A tryptophan, set among phenylalanines, tyrosines and a histidine, marked the largely helical site on this target, a glutathione binding-like protein from Acinetobacter baumannii (possibly a single domain of it).

Target sequence: LIPKSSSFERYEMMSLLSIISMDIHKNFSAFFYKEKIDSWIEVSKHKLSRSFDFIENKLQSNQYLNGNEISIADFYFFVMLHWCDYFSIDLEKWPKILNLKYNLGKRSSVQEVLKFESSIVL

Starting sequence of the 92-residue minibinder: MSPEQRKVFNELEENAQEIVREVEEAEEKGDKEKLEELAPRAFDVSYDAATLLLTIIVDDDDDDDDDDDEDELYLVISMLRFILKILEKINQ

All structures and outcomes here were computed from modelled interfaces, and none was measured. The binder met the site mainly through helices 2 and 3, with its F43, L80, I83 and L84 gathered around that tryptophan, the target's W83. Mutations always refer to the binder. Each design was built on the best so far, called the reference, and compared with it.

F43K made a far poorer predicted binder. In helix 2, the phenylalanine had lain against the target's H25, K26, F28, S29, F32 and W83. Lysine hydrogen-bonded to S29 and still reached F32 and W83, but lost the rest. A thin, charged chain was probably a poor substitute for a broad ring in this aromatic pocket.

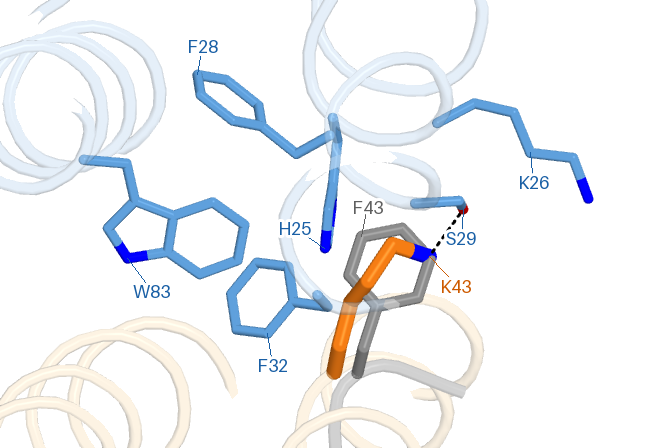
F43K, with the old side chain in gray, the new one in orange, and target residues including H25, F28, F32 and W83 in blue. Each close-up shows one of several predicted models, with close polar atoms joined by dashes; some don't hold up in repeat predictions, and the text doesn't count them.

F43H, S46H and R81V together were predicted to diminish binding sharply. The model could not place this binder reliably, so its new contacts were unknown. The mutations replaced the pocket's phenylalanine, a serine hydrogen-bonded to the target's H25, and an arginine bonded to the target backbone at L114 and F116. None could be blamed individually.

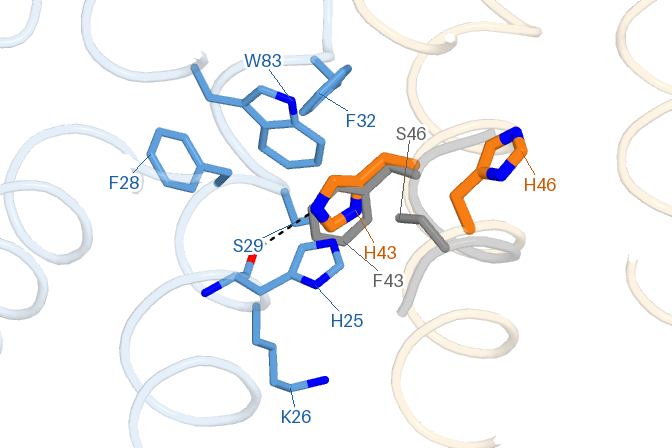
F43H and S46H near the target's H25, F28, F32 and W83.

N91F, near the end of helix 3, left predicted binding about the same. Asparagine had hydrogen-bonded to the target's Y86, whereas phenylalanine leaned on the target's F87. The binder repositioned and its R81 lost its bonds to the target backbone, suggesting that these were dispensable or offset. The reference stayed.

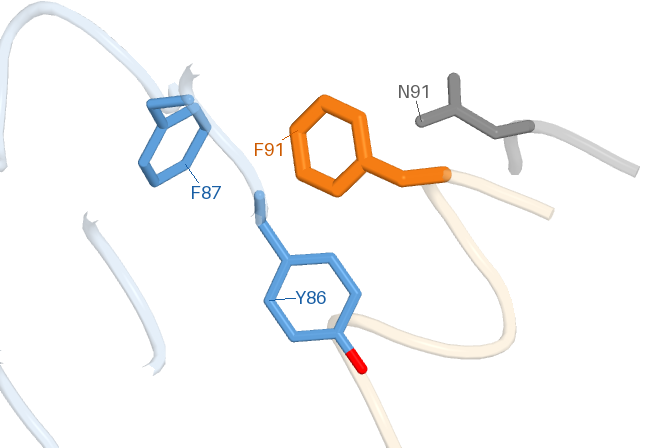
N91F beside the target's Y86 and F87.

The combination of E36D, L84V and L87M was predicted to be tolerated, with no clear gain, and was not kept. Aspartate formed a salt bridge with the target's K34, and methionine preserved leucine's contacts with the target's F32, Y86 and F87. The shorter valine lost hold of the target's H82 and W83, so gains and losses may have cancelled.

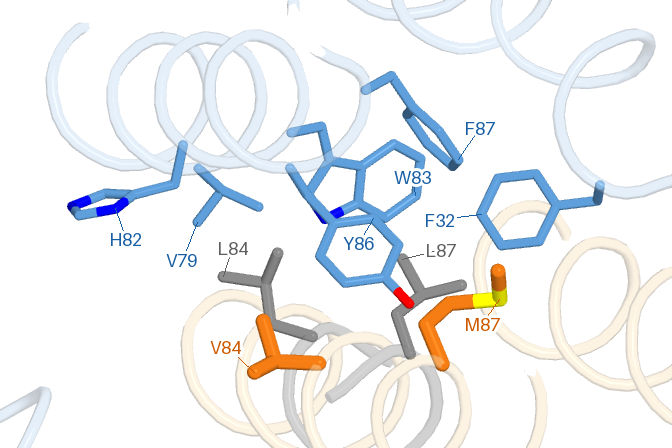
L87M and L84V with the target's F32, H82, W83, Y86 and F87.

With Y47F, D69V and E88R, the design came out ahead in the prediction and became the reference. Phenylalanine in helix 2 kept tyrosine's contacts with the target's H25 and K26 and added M22, a greasy neighbor that may suit a ring without a hydroxyl. In helix 3, valine touched the target's I2 as aspartate had, and position 88 still only grazed the target's Y86. The binder's D63 also gained hydrogen bonds to the target's S5. All three mutations were carried forward, their separate contributions unknown.

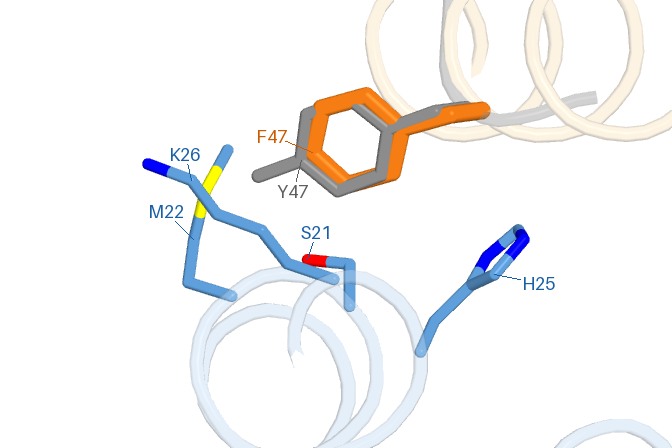
Y47F beside the target's M22, H25 and K26.

L80V was predicted to destabilize the complex. Leucine, midway along helix 3, had touched the target's Y76, V79, M80 and W83. Valine kept all but Y76, suggesting that leucine's extra reach mattered.

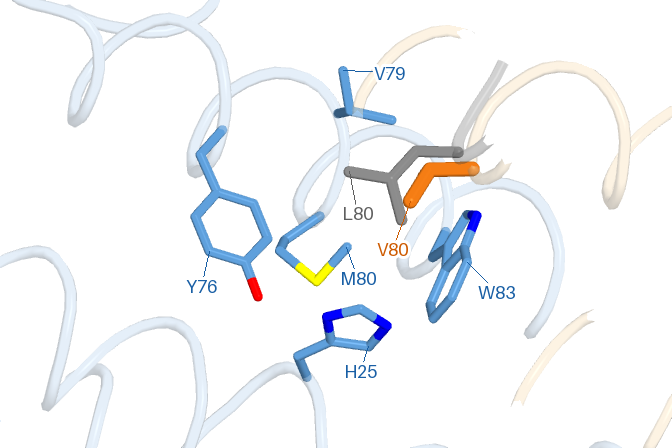
L80V among the target's Y76, V79, M80 and W83.

I77A, a turn earlier in that helix, also came out behind in the prediction. Isoleucine had rested against the target's F75 and V113, while alanine merely brushed V113. Trimming to a methyl group likely left hydrophobic space unfilled.

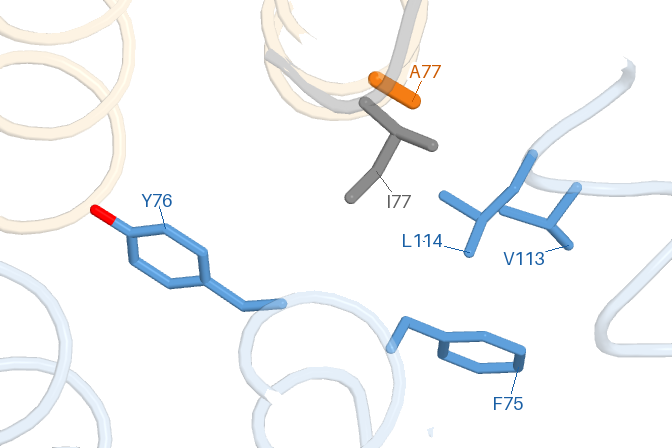
I77A near the target's F75 and V113.

L87F was predicted to diminish binding. Phenylalanine met the same target residues as leucine, F32, Y86 and F87, but the backbone hydrogen bond to Y86 disappeared. Methionine had kept that bond, so a rigid ring may have fitted less easily than an aliphatic chain.

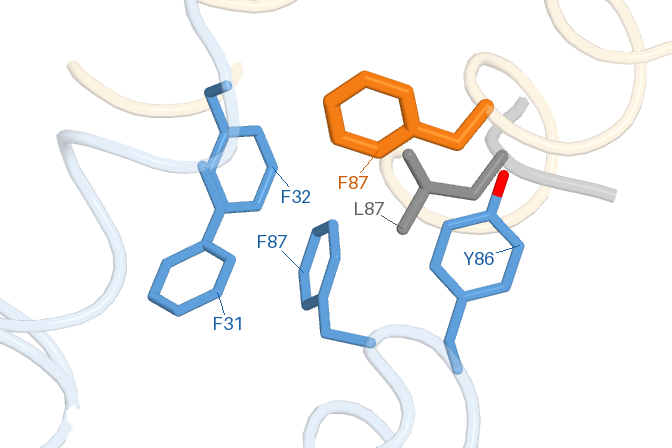
L87F against the target's F32, Y86 and F87.

A50V was predicted to boost binding greatly and was carried into a new reference. Both alanine and valine touched the target's Y76 from helix 2, and the added methyl groups plausibly made a snugger fit. The binder also resettled: its P40 reached the target's F32, its L54 reached the target's M14, and its E70 hydrogen-bonded to the target backbone at L1. The bond from the binder's S46 to the target's H25 was lost, so the benefit may have come from the whole rearrangement.

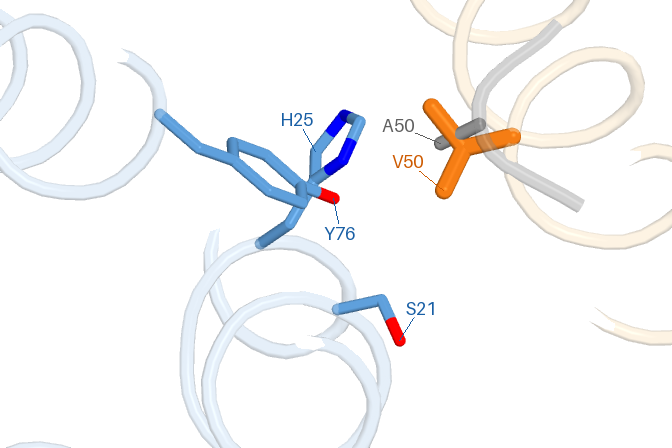
A50V with the target's S21, H25 and Y76.

Q17R, F43K and L75F gave a much poorer predicted binder. Arginine in helix 1 found the target's I120 and L122, where glutamine had made no lasting contact, and position 75 traded the target's F116 for I120. Lysine again missed the target's H25 and F28. Given its earlier effect alone, F43K was the likeliest cause.

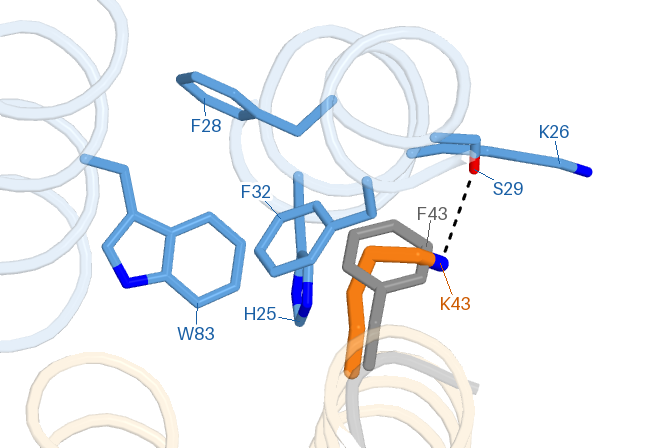
F43K amid the target's H25, F28, S29, F32 and W83.

K85S was predicted to be very damaging. Neither lysine nor serine at this helix 3 position held a consistent contact with the target, so direct contacts did not explain the result. Elsewhere, the binder's A39 and P40 left the target's F32, and its L54 left the target's M14, hinting at an indirect effect.

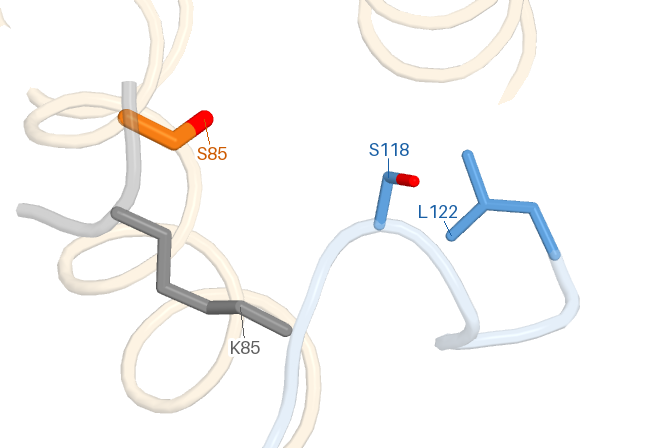
K85S with the target's S118 and L122.

The design bearing E24R, F43K and L54I fell far behind in the prediction. Position 24, in helix 1, only skimmed the target's C-terminal end before and after. Isoleucine at 54 kept the target's L17 but lost M14, and lysine at 43 again gave up the target's H25 and F28. F43K may have sufficed to cause the drop.

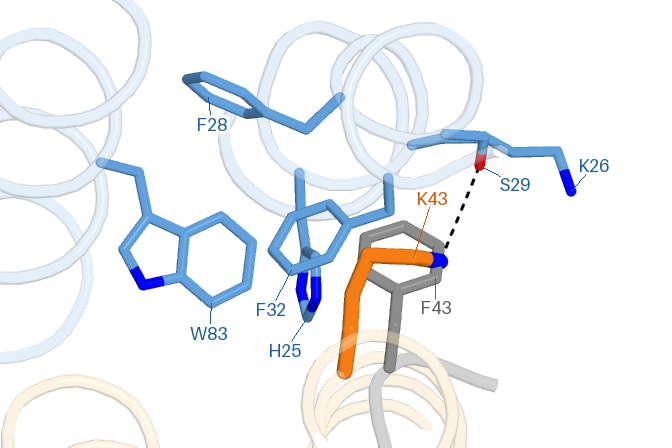
F43K facing the target's H25, F28, F32 and W83.

D66E, early in helix 3, made little difference to predicted binding and was not adopted. Glutamate kept aspartate's salt bridge to the target's R10 and also lay against that arginine. The shared negative charge seemed to matter more than length.

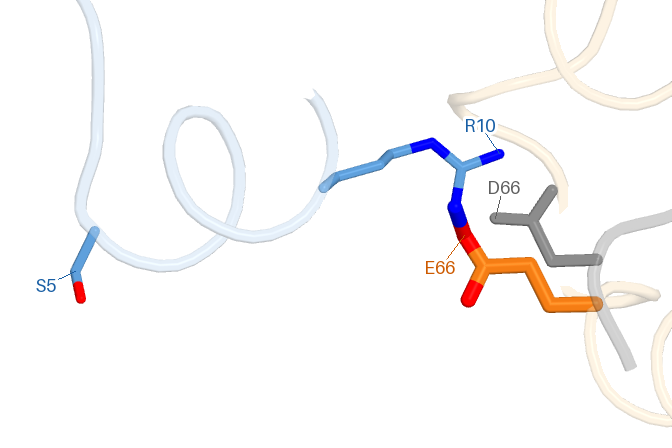
D66E near the target's S5 and R10.

L54I, I57M and I83T were jointly predicted to destabilize the complex. Position 54 again lost the target's M14. Methionine at 57 kept M14 and added the target's M13, but lacked the backbone hydrogen bond to the target's R10. Threonine at 83 still touched the target's F32 and W83, though with a polar hydroxyl beside their rings. Any of these could have contributed.

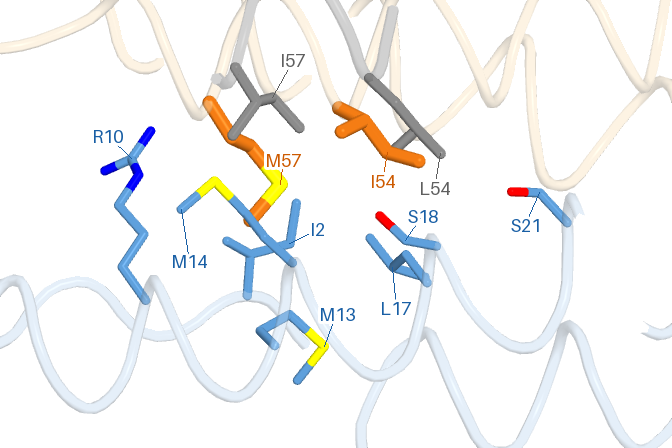
I57M and L54I along the target's R10, M13, M14 and L17.

E24R, F43K and D66E came out far behind in the prediction. Arginine at 24 now rested on the target's L122, while glutamate at 66 no longer held the target's R10 in the displaced complex. Lysine at 43 showed its usual loss of the target's H25 and F28. Since D66E alone had been neutral, suspicion again fell on F43K.

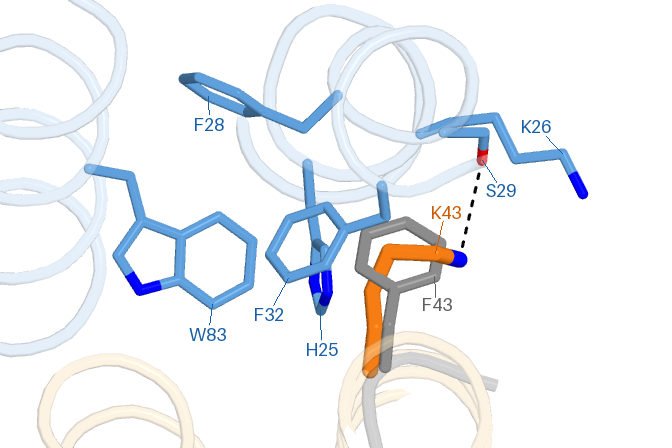
F43K with the target's H25, F28, S29, F32 and W83.

L73Q, F82V and N91F produced a poorer predicted binder. Glutamine kept leucine's contact with the target's I72 and added I2, placing a polar amide among hydrocarbon chains. Position 82 moved from the target's V121 to I120, and position 91 touched the target's Y86 and F87 without its former hydrogen bond. N91F had been neutral on an earlier reference, which pointed tentatively to the other two mutations.

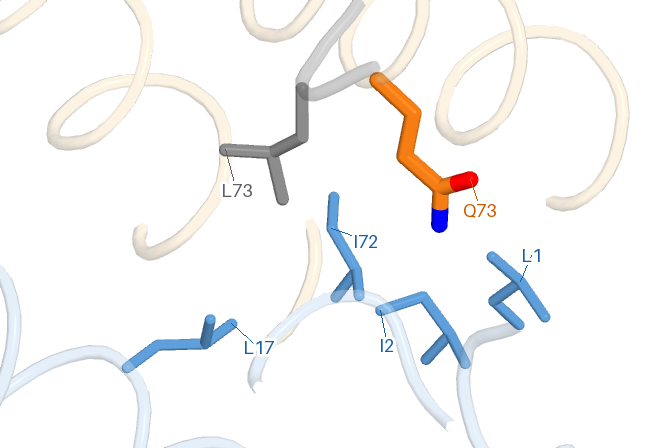
L73Q near the target's L1, I2, L17 and I72.

The best design overall was therefore the one carrying Y47F, A50V, D69V and E88R. It was a far better predicted binder than the start, with a confidently modelled interface.

Its sequence: MSPEQRKVFNELEENAQEIVREVEEAEEKGDKEKLEELAPRAFDVSFDAVTLLLTIIVDDDDDDDDDDVEDELYLVISMLRFILKILRKINQ

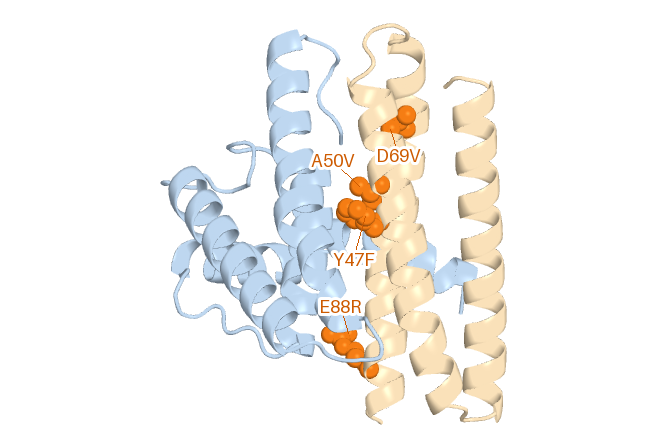
The whole final complex, with the target in pale blue, the binder in pale orange and side chains that differ from the start as orange spheres.

For this target, the predictions favored closely fitted hydrophobic side chains on helices 2 and 3. They called for phenylalanine at binder position 43, against the target's H25, F28, F32 and W83, and valine at 50, against the target's Y76. They preferred isoleucine at 77 by the target's F75, leucine at 80 reaching the target's Y76 and W83, and leucine, or perhaps methionine, at 87 by the target's Y86 and F87. Phenylalanine at 47, leucine at 54 and 73, and isoleucine at 57 and 83 had support only from combined mutations. At the edges, either acid at 66 could pair with the target's R10, and position 91 was forgiving. The predictions argued against lysine at 43, shortening 77 or 80, and a ring at 87, and against replacing the binder's K85 with serine, even though that lysine made no lasting contact with the target.